Substitutions in a nanobody designed against benzil reductase

The target is a bacterial benzil reductase ((S)-benzoin forming).

Target sequence: MKYFIVTGASKGLGEATVRQLLKKGHHLICIARNENETLKEEARLAGAEITMLQEDLSKSERVTGIVQYVLAKIEEENRMEEIYFINNAGMVDPIKPAGSADGVLMTKAVHLNLLTPMLFTNEFIRLTEAWDCKKMIVNISSGAANNPMYGWNTYCSTKAGLDMFTKSVGLEQKEASHPTTILAFSPGVMDTDMQGVIRASDKEDFSAVNKFQHYYQSGELRSPGFVAEKMLDLILTKDVDNGRIYDIKEFI

Starting nanobody, numbered sequentially along the chain: QVQLQESGGGLVQAGGSLRLSCAASGNTYAFLIAGWYRQAPGKERELVAGIDMFNNTNYADSVKGRFTISRDNAKNTVYLQMNSLKPEDTAVYYCAVTAMGADGEGETELYWGQGTQVTVSS

Predicted complex (target, then binder):
Amino acid sequence: MKYFIVTGASKGLGEATVRQLLKKGHHLICIARNENETLKEEARLAGAEITMLQEDLSKSERVTGIVQYVLAKIEEENRMEEIYFINNAGMVDPIKPAGSADGVLMTKAVHLNLLTPMLFTNEFIRLTEAWDCKKMIVNISSGAANNPMYGWNTYCSTKAGLDMFTKSVGLEQKEASHPTTILAFSPGVMDTDMQGVIRASDKEDFSAVNKFQHYYQSGELRSPGFVAEKMLDLILTKDVDNGRIYDIKEFI
Amino acid sequence: QVQLQESGGGLVQAGGSLRLSCAASGNTYAFLIAGWYRQAPGKERELVAGIDMFNNTNYADSVKGRFTISRDNAKNTVYLQMNSLKPEDTAVYYCAVTAMGADGEGETELYWGQGTQVTVSS
């Protein structure tokens, strides 16, 4: 049995990732605020096992208990061959310049985007250090980790912190007897950049329209399904470097 | 909206064969995962067979080796070939598919067919 723990699994990239993993011999453990009844039915149709946990992962005080519950369930089944933990849950709010942001939202964003993945990783490694199976943690990052954007000071900071955490844990795990492979994957922020380019084009400047057409024709627009396919090909079929930050542009 | 049209049901003698078809109509869609369920009188609806976007198949134990699910993406059609039919296979058969919304921005939705009667006489 291959186990896949996916946070933010009810929508977007998380949903697309789970859907492409639905097959016999896979057990999907979906953690999200909302249930996804379509994924439950798709799992039944595919002969996959699925567990859905309804949780608010911005409440970081619950994280240790969630990991303990999930790993105890997996260990009780005594069928583990490989285990993957995909930290995909995240938020972009608040979108405000410094001085104008809501401190409660900033706190929530730091918890969801950075602290919760760190606590999941810490507890996962602690509880599985003696496990002699393939273990992998995938942190969904962003180009925002390296590229500041007006109004994204909190978001950029959380992703930069997540990238550095990933690198640091990867370094440490090279010394472990039964290492966890940890990596970050940047799915691209090109829809936001393209929307900015489209919005910046005025009716008098057809070069902005031509830039949009060129970008579209070059295949740089990506659906969640396409991104999930490339990420899963990387983590399931290729040799990965422990602690490395991958970008989807490397696989186009 | 996706509308599903099932066909190929009917009355057949035990040991006979039927082929069910489920064709999508409406806007252009890509089927993600599709399958067949059945419901006999007084019983709960049960999975018969499923097929994913990579053509991996899943069968109920009661139909393994007798039934074959397949898909034709060019025709937006799912098939169930039913061989060596038994009286116990008598049920209403329902097609189920998941597909992406028409404009590519919609969420994945689950669609059900109207059902087609299969009756196997002893």

All structures and binding changes described here are computed predictions, not laboratory measurements.

1. T98N is a predicted loss for binding. The binder's Thr98, in CDR3, rests against target Thr38 and Glu42 and hydrogen-bonds to the latter. With asparagine there, the model finds no reliable docking arrangement. Both side chains are polar, so the site may depend on threonine's compact, branched shape and the placement of its hydroxyl. The starting design remains the running best.

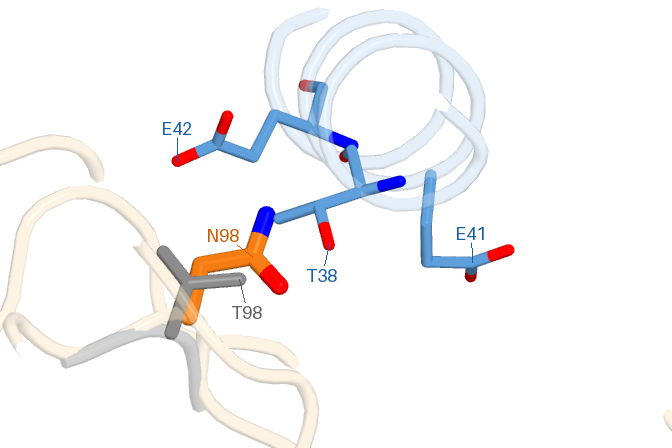
T98N is overlaid on the earlier pose near target Thr38, Glu41 and Glu42, with the old side chain gray, the new one orange and target residues blue. Each close-up shows one of several predicted models, with close polar atoms joined by dashes; the text follows the consensus of the predictions, so the two can differ.

2. With D52M, the binder is predicted to grip the target better. Asp52 in CDR2 only grazes target Leu22, whereas methionine lies against target Leu45 and Ala46. Exchanging a carboxylate for a flexible, nonpolar chain plausibly suits these hydrophobic neighbors. Elsewhere, the backbone of binder Thr108 gains a hydrogen bond to target Thr38. D52M is carried forward.

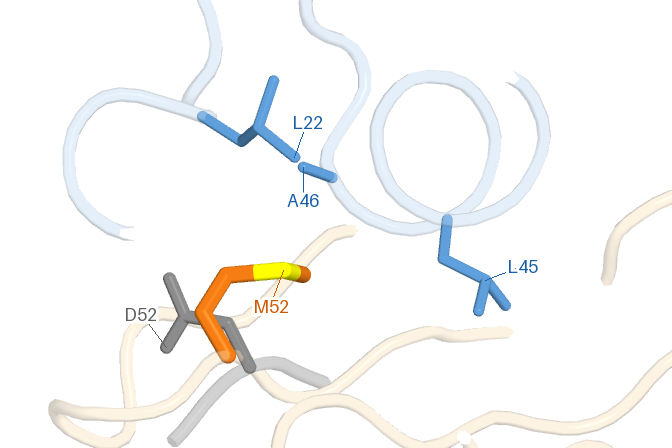
D52M is shown with target Leu22, Leu45 and Ala46.

3. Versus the running best, F54W is expected to bind about equally well. The binder's Phe54, in CDR2, contacts target Gln20 and Glu229, while tryptophan keeps only the Glu229 contact. The position appears to accept either aromatic ring, with no evident return on the extra size. Phe54 stays.

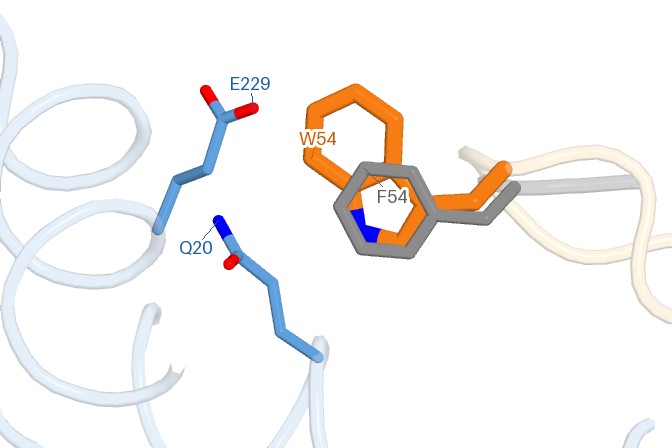
F54W is shown with target Gln20 and Glu229.

4. In silico, the affinity of G35I + N58V falls far below that of the running best. Gly35 in CDR1 lightly touches target Leu45, and Asn58 in CDR2 hydrogen-bonds to that leucine's backbone while resting on target Ala46. The variant has no dependable pose. Isoleucine may crowd a space that glycine leaves open, and valine cannot make a side-chain hydrogen bond, but this design does not separate the two effects. Neither substitution is kept.

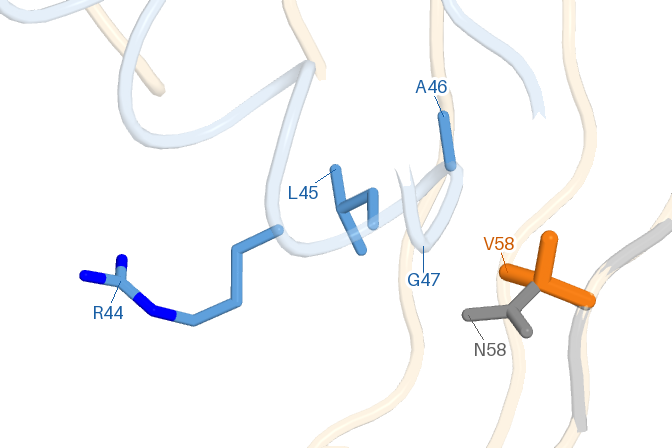
N58V is overlaid on the earlier pose beside target Arg44, Leu45, Ala46 and Gly47.

5. F54W + T108A is likely an improvement in predicted binding. Binder position 54 goes from lying against target Gln20 and Glu229 to merely brushing Gln20. In CDR3, Thr108 contacts and hydrogen-bonds to both target Arg19 and, through its backbone, target Thr38. Alanine only skims those two residues and Glu15. The contacts thus become sparser and do not explain the gain. Since F54W alone was neutral, the smaller residue at 108 probably contributes, by itself or in concert with tryptophan. Both substitutions join the running best.

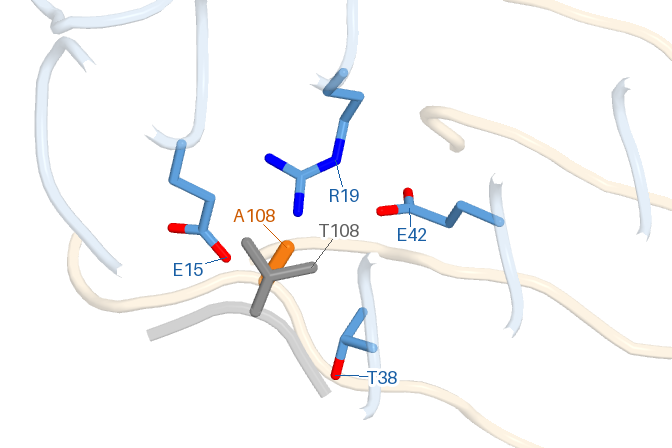
T108A is shown with target Glu15, Arg19, Thr38 and Glu42.

6. G50S + Y59R is a large predicted loss for binding. Both positions are in CDR2 and make only glancing contact, Gly50 with target Leu45 and Tyr59 with target Lys24. The model cannot place the variant with any certainty. Even serine may be too large or too polar beside the leucine, and arginine would bring positive charge near the lysine. Either could be responsible, and the running best is unchanged.

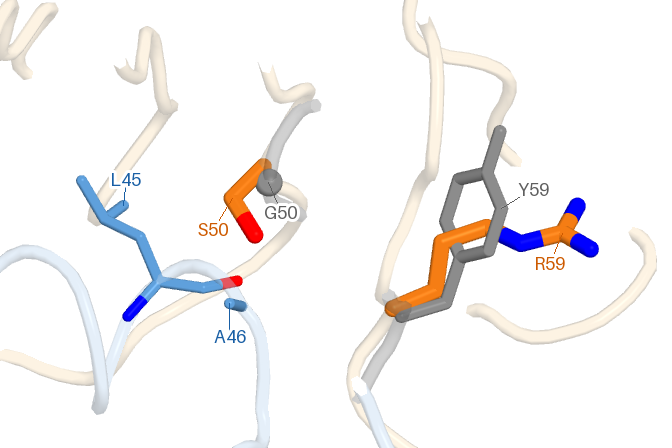
G50S + Y59R is overlaid on the earlier pose, with target Leu45 and Ala46 drawn.

7. With M52N + N56E, the modelled binder grips the target far better. In CDR2, Met52 rests on target Ala46, whereas asparagine hydrogen-bonds to the backbone of target Leu22. Asn56 scarcely reaches target Lys23, but the longer, negatively charged glutamate lies against it and forms a salt bridge.

The rest of the loop gains too: Trp54 hydrogen-bonds to the backbone of target Gln20, the Thr57 backbone bonds to target Lys24, and Asn58 meets target Gly47. Binder Tyr37 loses its contact with target Arg44, while a potentially repulsive approach of binder Lys64 to target Lys24 disappears. CDR2 seems to settle into a better polar fit, although neither substitution can be credited alone. Both are carried forward.

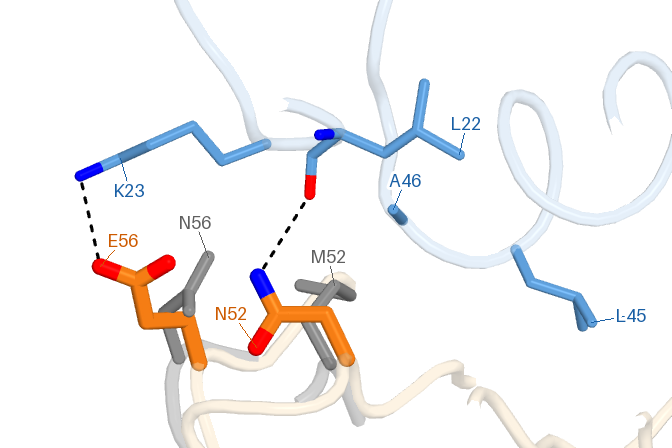
M52N + N56E is shown with target Leu22, Lys23, Leu45 and Ala46.

8. Versus the running best, G50K + L110D is predicted to bind far worse. Binder Gly50 sits at the edge of target Leu45, and Leu110 in CDR3 leans on target Glu41. No trustworthy pose emerges for the variant. Lysine would force a long, charged chain toward the leucine, and aspartate would set one carboxylate beside another. Both are plausible liabilities, and neither is retained.

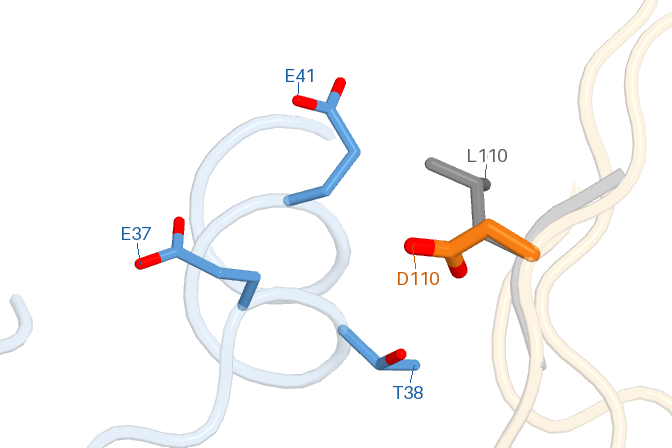
L110D is overlaid on the earlier pose near target Glu37, Thr38 and Glu41.

9. In silico, the affinity of E107Y + A108T declines relative to the running best. In CDR3, Glu107 brushes target Lys11 and Glu15, while tyrosine finds no consistent partner. Threonine at 108 replaces alanine's light contacts with a firmer one to target Arg19. Binder Trp112 also gains contact with target Glu41, and binder Glu105 is no longer close to the like charge of target Asp191.

These apparent benefits leave the decline unexplained. It agrees with the preference for Ala108 suggested by design 5, but E107Y may share the responsibility. Glu107 and Ala108 stay.

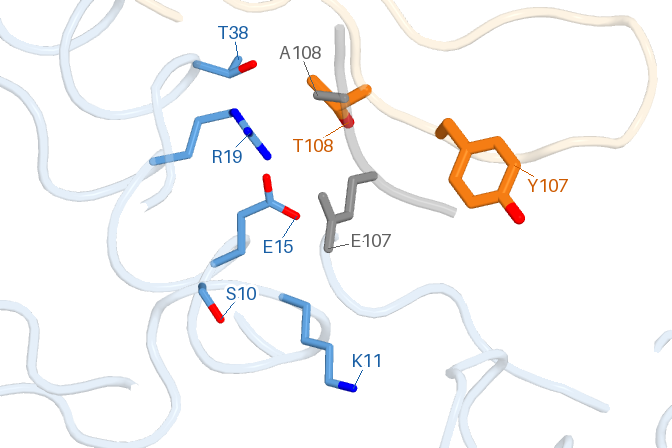
E107Y + A108T is shown with target Ser10, Lys11, Glu15, Arg19 and Thr38.

10. G35K is likely a major setback for predicted binding. The binder's Gly35 makes only slight contact with target Leu45, yet lysine here leaves the complex without a credible pose. This single substitution shows that a position with little contact can still be tightly constrained. As with isoleucine in design 4, the probable difficulty is lack of room, here compounded by a charge. Glycine is retained.

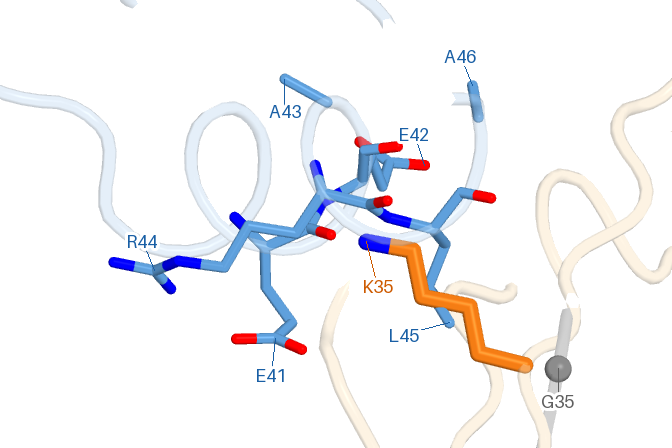
G35K is overlaid on the earlier pose beside target residues Glu41 through Ala46.

11. G50R + T98Y is a large computed loss for binding. Binder Gly50 borders target Leu45, and binder Thr98 fits against target Thr38 and Glu42, hydrogen-bonding to the glutamate. The variant cannot be docked reliably. Both replacements add considerable bulk, and tyrosine would carry its hydroxyl far beyond the position of threonine's. Crowding at either site would agree with the earlier designs. The running best stands.

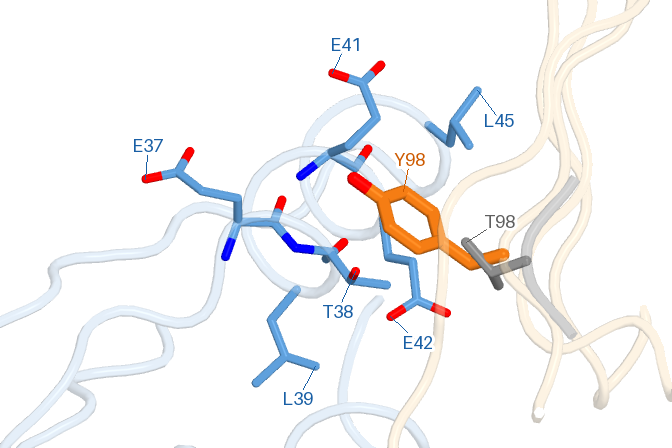
T98Y is overlaid on the earlier pose among target Glu37, Thr38, Leu39, Glu41, Glu42 and Leu45.

12. With E56Q + E109D, the binder is expected to grip the target about as well as before. Glutamine at binder position 56 still lies against target Lys23 but gives up the salt bridge. At 109 in CDR3, aspartate grazes target Thr38 just as glutamate does, and binder Tyr37 regains contact with target Arg44. The salt bridge therefore looks dispensable, unless the other changes offset its loss. Reaching the lysine may matter more than pairing with its charge. The substitutions are not adopted.

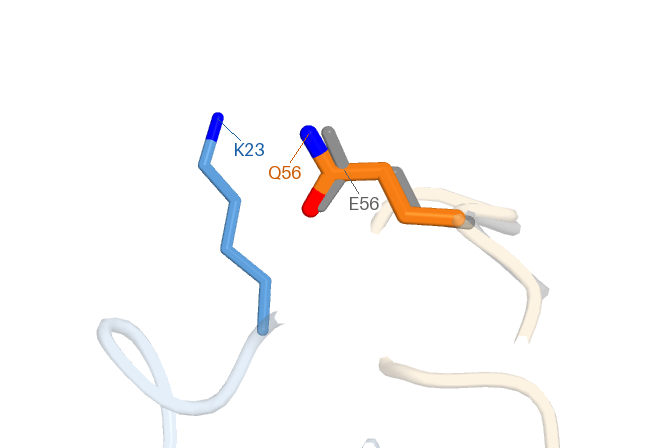
E56Q is shown with target Lys23.

13. Versus the running best, G35V + T57D is predicted to bind far worse. Binder Gly35 lies just off target Leu45, and Thr57 in CDR2 hydrogen-bonds through its backbone to target Lys24. The model settles on no convincing pose. Aspartate could in principle keep a backbone bond and would complement the lysine's charge, so suspicion falls mainly on valine, in line with the other replacements of Gly35. An effect of T57D cannot be excluded, and both are set aside.

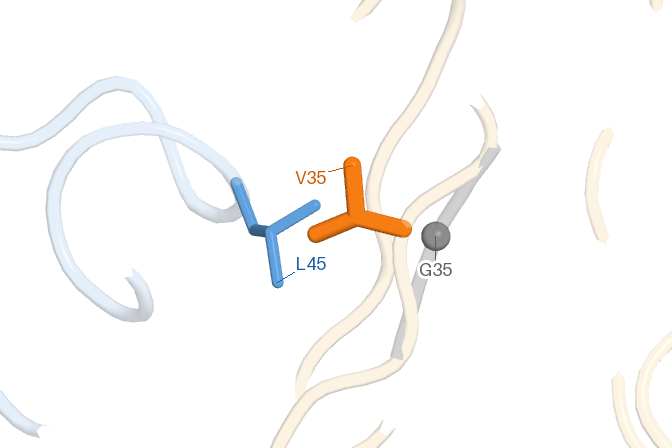
G35V is overlaid on the earlier pose next to target Leu45.

14. In silico, the affinity of N58V + L110Q drops below that of the running best. Binder Asn58 hydrogen-bonds to the backbone of target Arg44 and Leu45 and rests on Ala46 and Gly47, whereas valine only lies against Leu45. At binder position 110, glutamine contacts target Thr38 in place of leucine's partner, Glu41.

The surrounding contacts rearrange. Binder Asn52 moves its hydrogen bond from the backbone of target Leu22 to that of Ala46, binder Ile33 meets the same alanine, and binder Ile51 makes a backbone-to-backbone bond with target Leu45. Meanwhile, binder Met53 loses target Arg19 and Gln20. CDR2 appears to shift away from one helix toward the other, perhaps because its Asn58 anchor is gone, though L110Q may also contribute. Neither is kept.

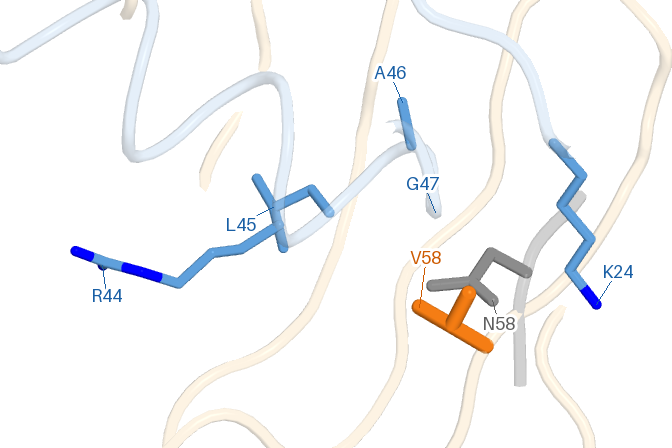
N58V is shown with target Lys24, Arg44, Leu45, Ala46 and Gly47.

The best design overall is design 7, which differs from the start by D52N + F54W + N56E + T108A. It is predicted to bind far better than the starting nanobody, and its interface is modelled with confidence.

Final sequence: QVQLQESGGGLVQAGGSLRLSCAASGNTYAFLIAGWYRQAPGKERELVAGINMWNETNYADSVKGRFTISRDNAKNTVYLQMNSLKPEDTAVYYCAVTAMGADGEGEAELYWGQGTQVTVSS

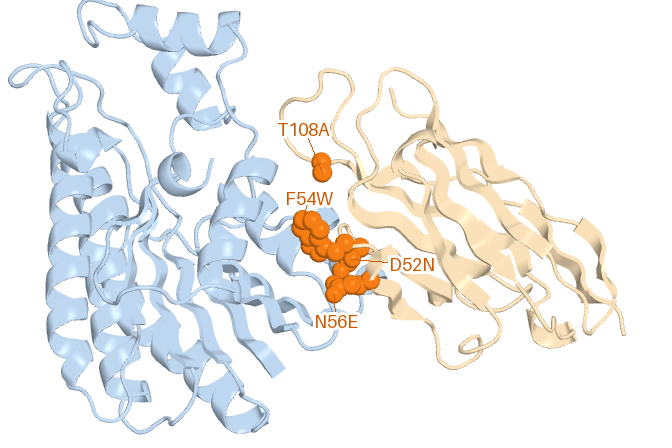
The final complex is shown with the target pale blue, the binder pale orange and the side chains that differ from the start as orange spheres.

The predictions favor a binder that covers two neighboring stretches of this target, Arg19 to Lys24 and Thr38 to Gly47. Target Leu45 is enclosed by binder Ile33, Tyr37 and Leu47, while target Arg19 supports binder Leu32, Ile33 and Met53. These mostly nonpolar positions were not varied. Beside Leu45, glycine is preferred at binder positions 35 and 50. Every design with a side chain at either lost a reliable pose, although only G35K was tested alone.

In CDR2, the predictions favor neutral amides at 52 and 58 that bond to the target's backbone, an aromatic ring at 54 near target Gln20 and Glu229, and glutamate or glutamine at 56 to reach target Lys23. In CDR3, they favor threonine at 98 for target Glu42, probably a small residue at 108, and leucine at 110 against target Glu41. The changes to avoid are added bulk at 35, 50 and 98 and, more tentatively, loss of the amide at 58 or a polar or acidic residue at 110.